Designing a nanobody against a Crp-like helix-turn-helix domain protein

The target is a Crp-like helix-turn-helix domain protein from Hyphomicrobiales.

Target sequence: MHIHERLARWLLMSHDRVDGDEIILTHDFIALMLGVRRPSITTGLHLLEGKKLVRSERGRITIRDRRGLEDFAGEAYGKPEEEYSQLFGPQN

Starting nanobody, numbered sequentially along the chain: EVQLVESGGGLVQPGGSLRLSCAASGFTYRIKLSAWFRQAPGKEREFVAESFRGYPALYGASVVGRFTMSRDDSKNTVYLQMNSLRAEDTAVYYCAALVVRSSGGVDQYWGQGTLVTVSS

Backbone model:
Amino acid sequence: MHIHERLARWLLMSHDRVDGDEIILTHDFIALMLGVRRPSITTGLHLLEGKKLVRSERGRITIRDRRGLEDFAGEAYGKPEEEYSQLFGPQN
Amino acid sequence: EVQLVESGGGLVQPGGSLRLSCAASGFTYRIKLSAWFRQAPGKEREFVAESFRGYPALYGASVVGRFTMSRDDSKNTVYLQMNSLRAEDTAVYYCAALVVRSSGGVDQYWGQGTLVTVSS
């Protein structure tokens, strides 16, 4: 699984659990979770911003085009998220 | 708040196996992601495995095929089964938990770590 597709998958999974389109995560934490150096996350977010899929600010990532982000993630995001969505209700 | 305690580390020969545990207490029902990381002396902390609730586990490239993550919700405990251990797996292993709030906020919790030494 390519690192930028993994980044997209991570953002989609987080987006599934929030009420809006904003995800409050640092680039350092995302880099740690994906097993890469921080510049790789910054580069990946710039790529996704260039495709108008997200907006990345310090400590905040906003999902702009959910469907486009799903297409970018490809098979890295799919069946488990679909199953989760069917079970997803009000969560604390 | 959430508190995490790792256990199960120790000395093992190359090719051997260990099972690490991460017991959670506190508001554990809010945990959406559990993960393992490791840090060898003088190196940066490295991703090992993650389990996002409702999704298949993912593994770091250096451990895929050898390590397996599992969970026992009745005990609020996640496990890391480590097989075919190598010297380069020597590290302090940390578990982490992530609480994703509906507001978009994300809280991180970390255990104190458990030492795994793989040596002849």
């Amino acid at each position: 699984m390519h690192i930028h597709e993994r980044l997209a998958r991570w953002l989609l999974m987080s987006h599934d659990r929030v009420d809006g389109d904003e995800i409050i995560l640092t680039h350092d934490f995302i880099a740690l979770m994906l097993g890469v150096r921080r510049p790789s996350i910054t580069t990946g977010l710039h790529l996704l911003e260039g495709k108008k899929l997200v907006r990345s600010e310090r400590g905040r990532i906003t999902i702009r085009d959910r469907r486009g982000l799903e297409d970018f993630a490809g098979e890295a995001y799919g069946k488990p998220e679909e199953e989760y969505s069917q079970l997803f209700g009000p969560q604390n | 708040e959430v508190q995490l305690v790792e256990s199960g580390g120790g000395l093992v020969q190359p090719g051997g196996s260990l099972r690490l545990s991460c017991a959670a207490s506190g508001f554990t029902y809010r945990i959406k992601l559990s993960a393992w990381f490791r840090q060898a002396p003088g190196k940066e902390r490295e991703f090992v495995a993650e389990s996002f609730r409702g999704y298949p586990a993912l593994y770091g490239a250096s451990v895929v095929g050898r390590f397996t993550m599992s969970r026992d919700d009745s005990k609020n405990t996640v496990y890391l089964q480590m097989n075919s251990l190598r010297a380069e797996d020597t590290a302090v292993y940390y578990c982490a938990a992530l609480v994703v709030r509906s507001s978009g906020g994300v809280d991180q919790y970390w255990g104190q770590g458990t030492l795994v030494t793989v040596s002849s």

All structures and binding effects described here are computed predictions, not measurements.

1. What does F52W+G105S do to the starting nanobody?

Prediction: Binding is much stronger, and this mutant becomes the template for further substitutions. In binder CDR2, Trp52 keeps the packing of Phe52 against target Trp10, Met13 and Arg17 and also reaches Ser14. Binder position 105 only grazes target Ile24, before and after. The larger ring probably covers the target helix better, outweighing hydrogen bonds lost elsewhere, though neither substitution is tested alone.

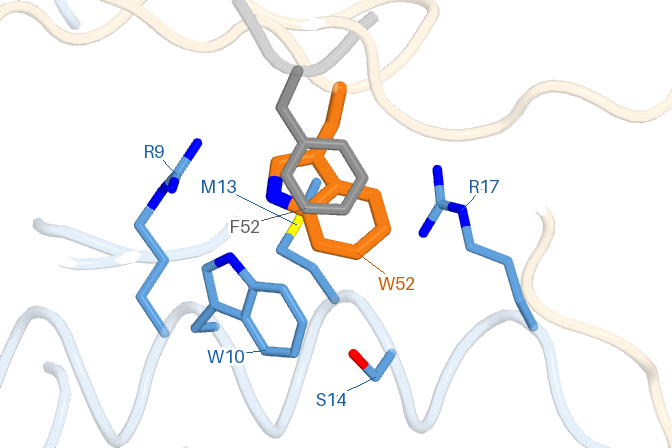
F52W, with the old side chain gray, the new one orange, and target Arg9, Trp10, Met13, Ser14 and Arg17 blue. In every panel, a dashed line is a polar contact in that particular model; the text counts only contacts that most of the models share.

2. How does Y55G+L58R+G104Y+Q108L compare with the template?

Prediction: The combination is strongly deleterious. In the template, binder Tyr55 rests on target Met13 and Gly78, Leu58 on target Met1 and Arg9, and Gln108 on target Phe29, while Gly104 pairs its backbone with target Ile24. The mutant cannot be placed reliably on the target, so no particular substitution can be blamed.

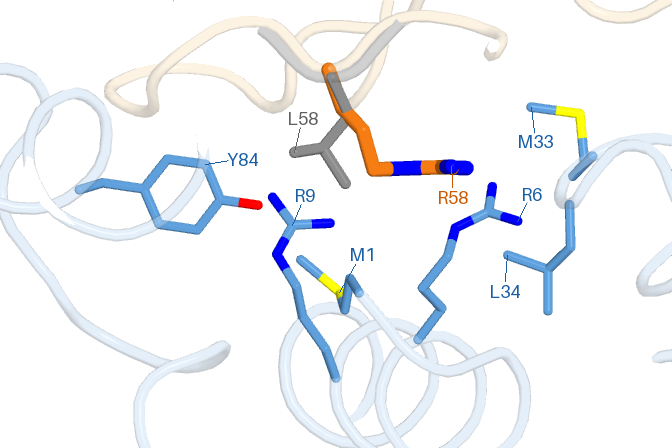
L58R overlaid on the template's pose, near target Met1, Arg6, Arg9 and Met33.

3. What happens with G104S alone?

Prediction: Binding is much weaker. In binder CDR3, Ser104 lies against target Glu22, and the backbone hydrogen bond from Gly104 to target Ile24 is gone. Binder Glu50 also loses its salt bridge to target Arg9. Glycine can adopt backbone angles that other residues resist, which may be what lets this loop meet the target strand.

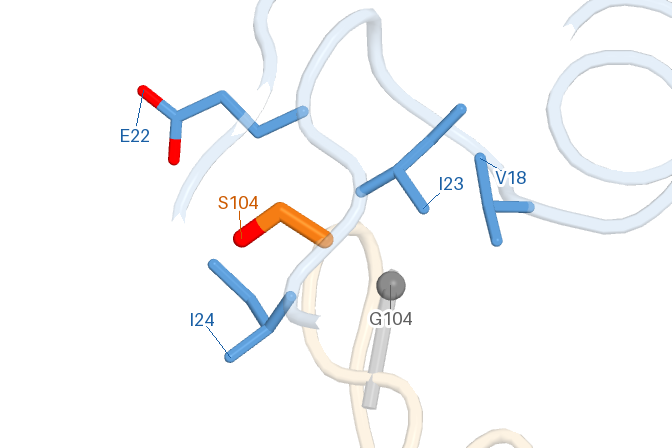
G104S beside target Val18, Glu22, Ile23 and Ile24.

4. And G104R at the same position?

Prediction: This mutant is also expected to bind far more weakly. Binder Arg104 forms a salt bridge with target Glu22, but gives up the backbone bond to Ile24 and approaches the like charge of target Arg60. The nanobody shifts, and its Ser102 loses backbone pairing with target Asp19. The new ion pair apparently cannot repay these costs.

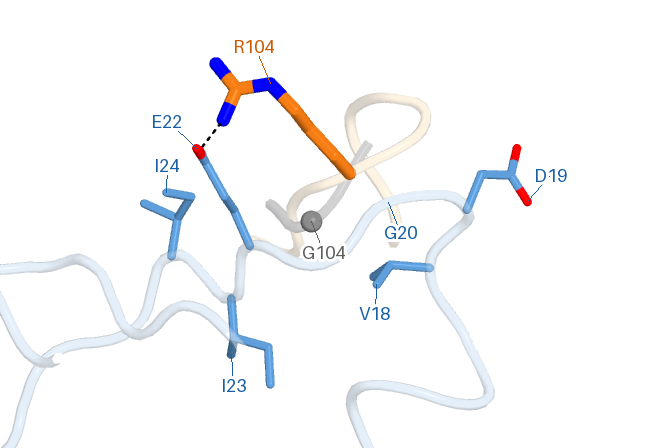
G104R with target Val18 to Gly20 and Glu22 to Ile24.

5. What is the effect of R53S+L58R in CDR2?

Prediction: Binding is weaker. Binder Arg53 only brushes target Arg17, and Ser53 has no lasting contact. Binder position 58 moves from target Met1 and Arg9 to Trp10 and Met13 as the nanobody repositions. Hydrogen bonds from binder Glu50 to target Trp10 and from binder Ser102 to target Asp19 disappear, which may account for the decline.

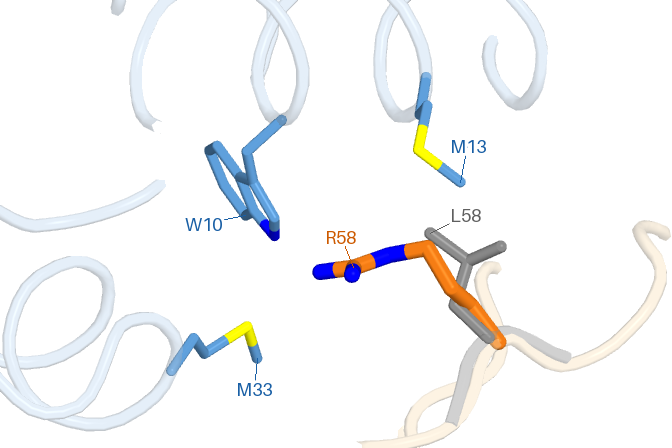
L58R near target Trp10, Met13 and Met33, with the template overlaid on the mutant's pose.

6. How does L58R+V106A fare?

Prediction: The pair is deleterious. Binder Leu58 and Val106 give up their packing, the latter against target Leu25. In the altered pose, binder Arg58 merely skims target Met33, Glu81, Ser85 and Gln91, and Ala106 skims target Val18 and Ile24. Binder Glu50 also loses its polar links to target Arg9 and Trp10. Close contacts seem to be traded for loose ones.

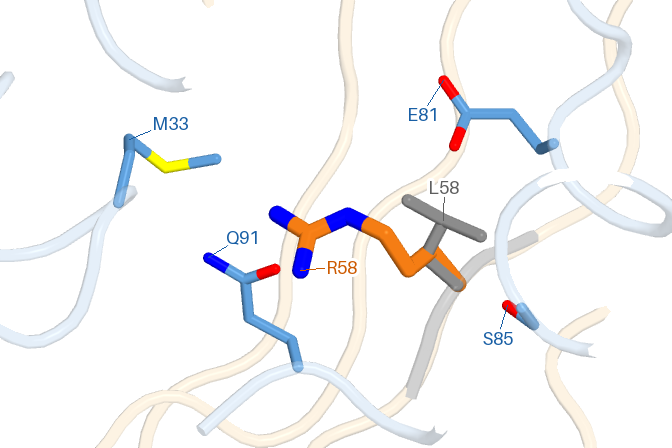
L58R near target Met33, Glu81, Ser85 and Gln91, with the template overlaid on the mutant's pose.

7. What follows from V100W+G104F in CDR3?

Prediction: Binding weakens sharply. Binder Trp100 spreads over target Ser14, Arg17 and Val18, where valine meets only Arg17, and binder Phe104 leans on target Glu22. However, the loop's backbone bonds to target Ile24 and Asp19 are lost. The single mutants at position 104 suggest that removing glycine could suffice to explain this, leaving the effect of Trp100 unknown.

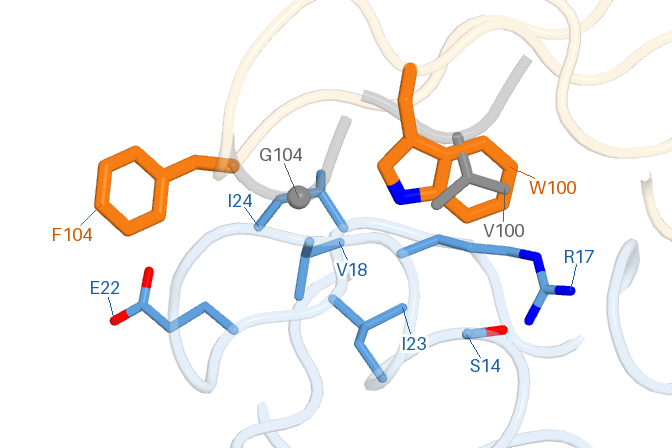
V100W+G104F with target Ser14, Arg17, Val18 and Glu22 to Ile24.

8. What does A35D+E50W+Y55F+V106M do?

Prediction: It is strongly deleterious, and the template remains F52W+G105S. No dependable arrangement of the complex emerges, so explanations are tentative. Tryptophan cannot reproduce the salt bridge from binder Glu50 to target Arg9, and binder Asp35 would put a charge beside the hydrophobic target Met33. The other substitutions alter side chains that rest on target Met13, Gly78 and Leu25.

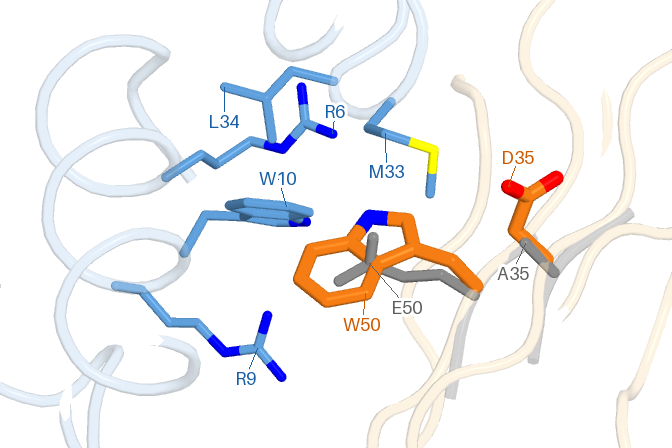
A35D+E50W overlaid on the template's pose, near target Arg9, Trp10, Met33 and Leu34.

9. How does the template respond to K32V+R53S+V106A+D107I?

Prediction: Binding is stronger, and this mutant becomes the template. The nanobody settles differently, with its Ala106 exchanging valine's packing on target Leu25 for backbone hydrogen bonds to target Glu22 and Ile24. Binder Ile107 lies against target Ile24, whereas Asp107 has no stable partner. Binder Val32 keeps the contact with target Arg17, and Ser53 gains a backbone hydrogen bond to that residue. Binder Arg30 gains a salt bridge to target Asp19, while Glu50 lets go of target Arg9 and Trp10. Pairing along the target strand plausibly helps, but the credit belongs to the set.

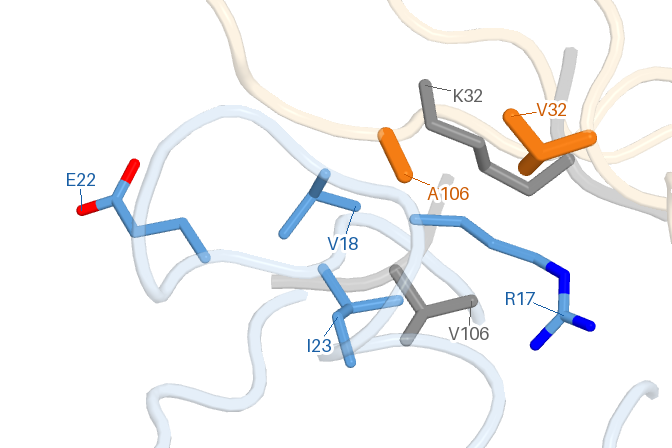
K32V+V106A near target Arg17, Val18, Glu22 and Ile23, with the preceding design overlaid on the mutant's pose.

10. What if A106V restores the original valine?

Prediction: The reversion is deleterious, so Ala106 stays. Binder Val106 contacts target Val18 and Leu25 but lacks alanine's backbone bonds to target Glu22 and Ile24. This isolates a preference for alanine in this template, probably because a small side chain lets the backbones approach closely.

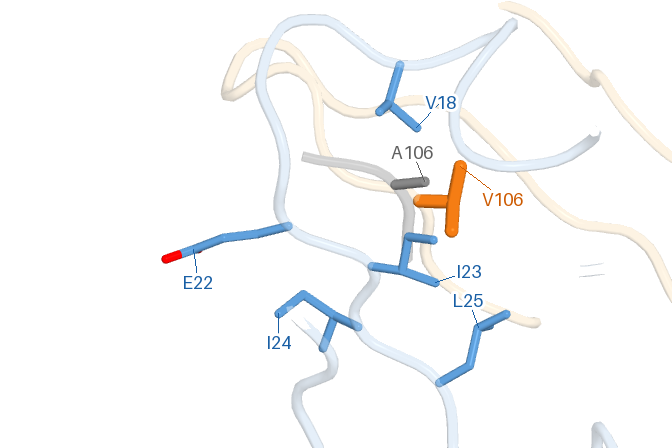
A106V beside target Val18 and Glu22 to Leu25.

11. What difference does V100L make?

Prediction: The substitution is neutral and is not kept. Either aliphatic side chain at binder position 100 sits against target Val18. Binder Gly104 gains a backbone bond to target Gly20, while Arg30 loses its salt bridge to target Asp19 and Gln108 its hydrogen bond to target Thr26. These changes may roughly cancel.

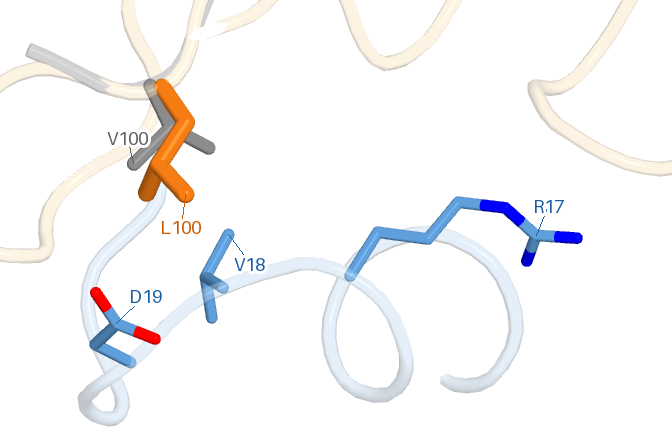
V100L beside target Arg17, Val18 and Asp19.

12. What does L58R do on its own?

Prediction: Binding is stronger, and Arg58 joins the template. Binder Leu58 rests on target Ser85, whereas arginine, a long hydrogen-bond donor, reaches the backbone of target Met33. Binder Phe37 gains packing on target Phe29, Gly104 pairs with target Gly20, and Glu50 is no longer near the like charge of target Glu81. Mutants 2, 5 and 6 carry L58R with other substitutions on an earlier template, so its benefit may depend on context.

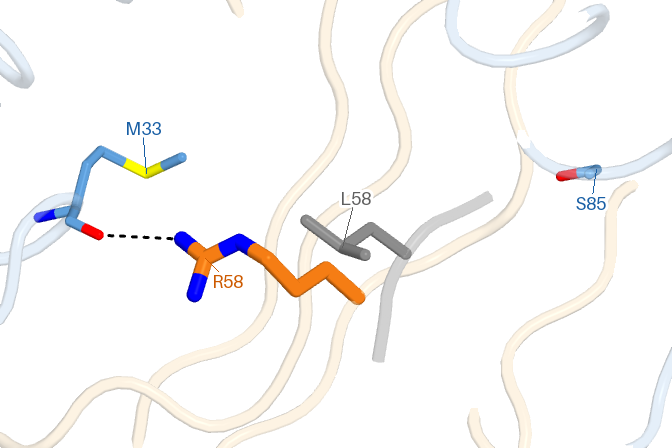
L58R with target Met33 and Ser85.

13. How does R58V compare?

Prediction: Valine is deleterious, and arginine is retained. Binder Val58 is short, has no side-chain donor for the backbone of target Met33, and finds no consistent contact. Binder Phe37 and Phe47 also lose packing on target Phe29 and Met33, respectively, suggesting that Arg58 helps seat the framework against this helix.

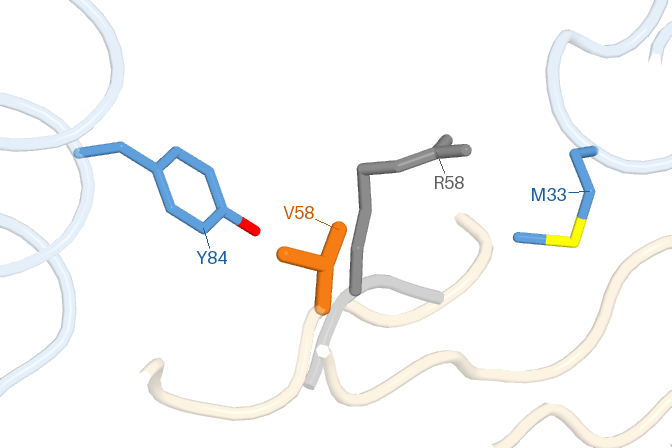
R58V with target Met33 and Tyr84.

14. What comes of Y55G alone?

Prediction: Binding is essentially unchanged, and the template keeps tyrosine. Binder Tyr55 lies against target Met13 and Glu81, while glycine makes no persistent contact. That packing seems to contribute little, a reminder that a visible contact need not be an important one.

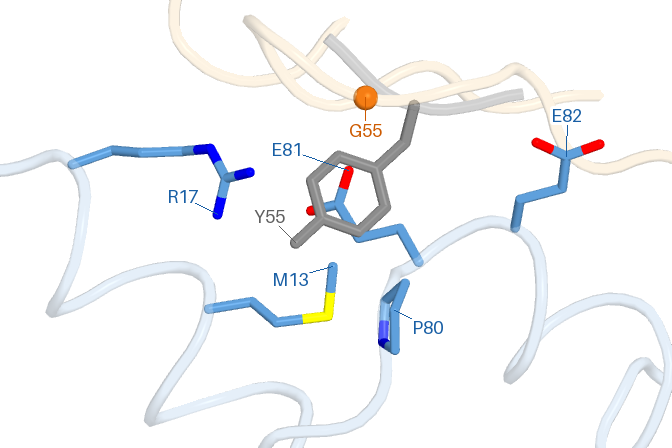
Y55G near target Met13, Arg17 and Pro80 to Glu82.

15. What is the outcome of R30L+E50I+Y55F+I107V?

Prediction: Binding is far weaker, and the template stands. Binder Leu30 cannot make arginine's salt bridge to target Asp19 or its hydrogen bond to the backbone of target Arg17. Binder Ile50 leaves target Met33 for Tyr84 and Phe88, Phe55 moves to target Arg17, Pro80 and Tyr84, and Val107 stays on target Ile24. Other packing on target Phe29 and Met33 is also lost. The new contacts around Tyr84 appear to be poor compensation, though the individual effects cannot be separated.

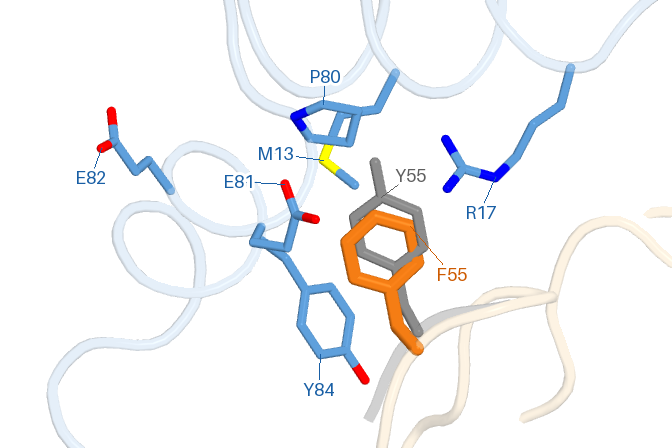
Y55F near target Met13, Arg17, Pro80, Glu81 and Tyr84.

16. What does G104S do in the present template?

Prediction: Here it is neutral, and it is not carried forward. Binder Gly104 now pairs with the backbone of target Asp19 and Gly20; serine keeps the Gly20 bond and rests against Asp19. The contrast with mutant 3 probably arises because binder Ala106 and Gln108 now supply the backbone pairing with target Ile24.

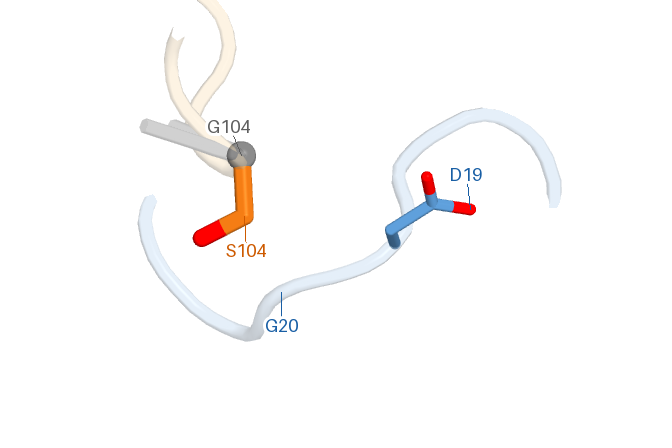
G104S beside target Asp19 and Gly20.

Which design is best overall?

Mutant 12, whose predicted binding is much stronger than that of the starting nanobody, carries K32V+F52W+R53S+L58R+G105S+V106A+D107I.

Final sequence: EVQLVESGGGLVQPGGSLRLSCAASGFTYRIVLSAWFRQAPGKEREFVAESWSGYPARYGASVVGRFTMSRDDSKNTVYLQMNSLRAEDTAVYYCAALVVRSSGSAIQYWGQGTLVTVSS

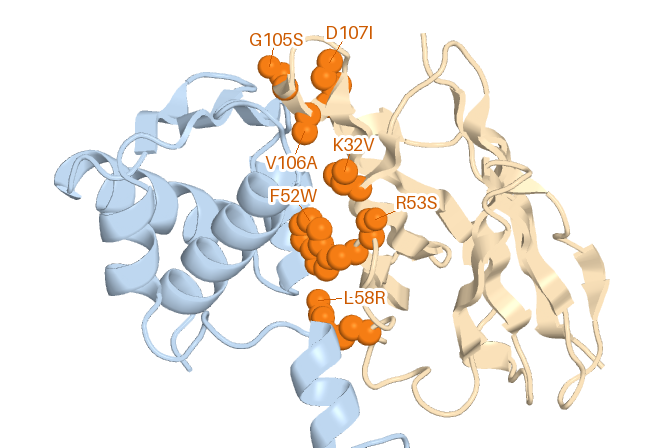
The final complex, with the target pale blue, the binder pale orange and side chains that differ from the start as orange spheres.

What does this target want from a binder?

The predictions favor hydrophobic cover for the target's helices. A large aromatic residue at binder position 52 spans target Trp10, Met13, Ser14 and Arg17, while binder Leu33, Phe37, Phe47 and Trp110 cover the patch formed by target Phe29, Leu32 and Met33.

They also favor CDR3 backbone pairing with target Asp19, Gly20, Glu22 and Ile24, with a small alanine at binder position 106 and, less certainly, a hydrophobic residue at 107. Arginine suits binder position 58, where it reaches the target backbone, and probably position 30, where it also meets target Asp19. Binder position 55 tolerates glycine, and 100 tolerates leucine.

The predictions argue against trading backbone hydrogen bonds for side-chain bulk, replacing binder Gly104 while it pairs with target Ile24, and loosening the packing on target Phe29 and Met33.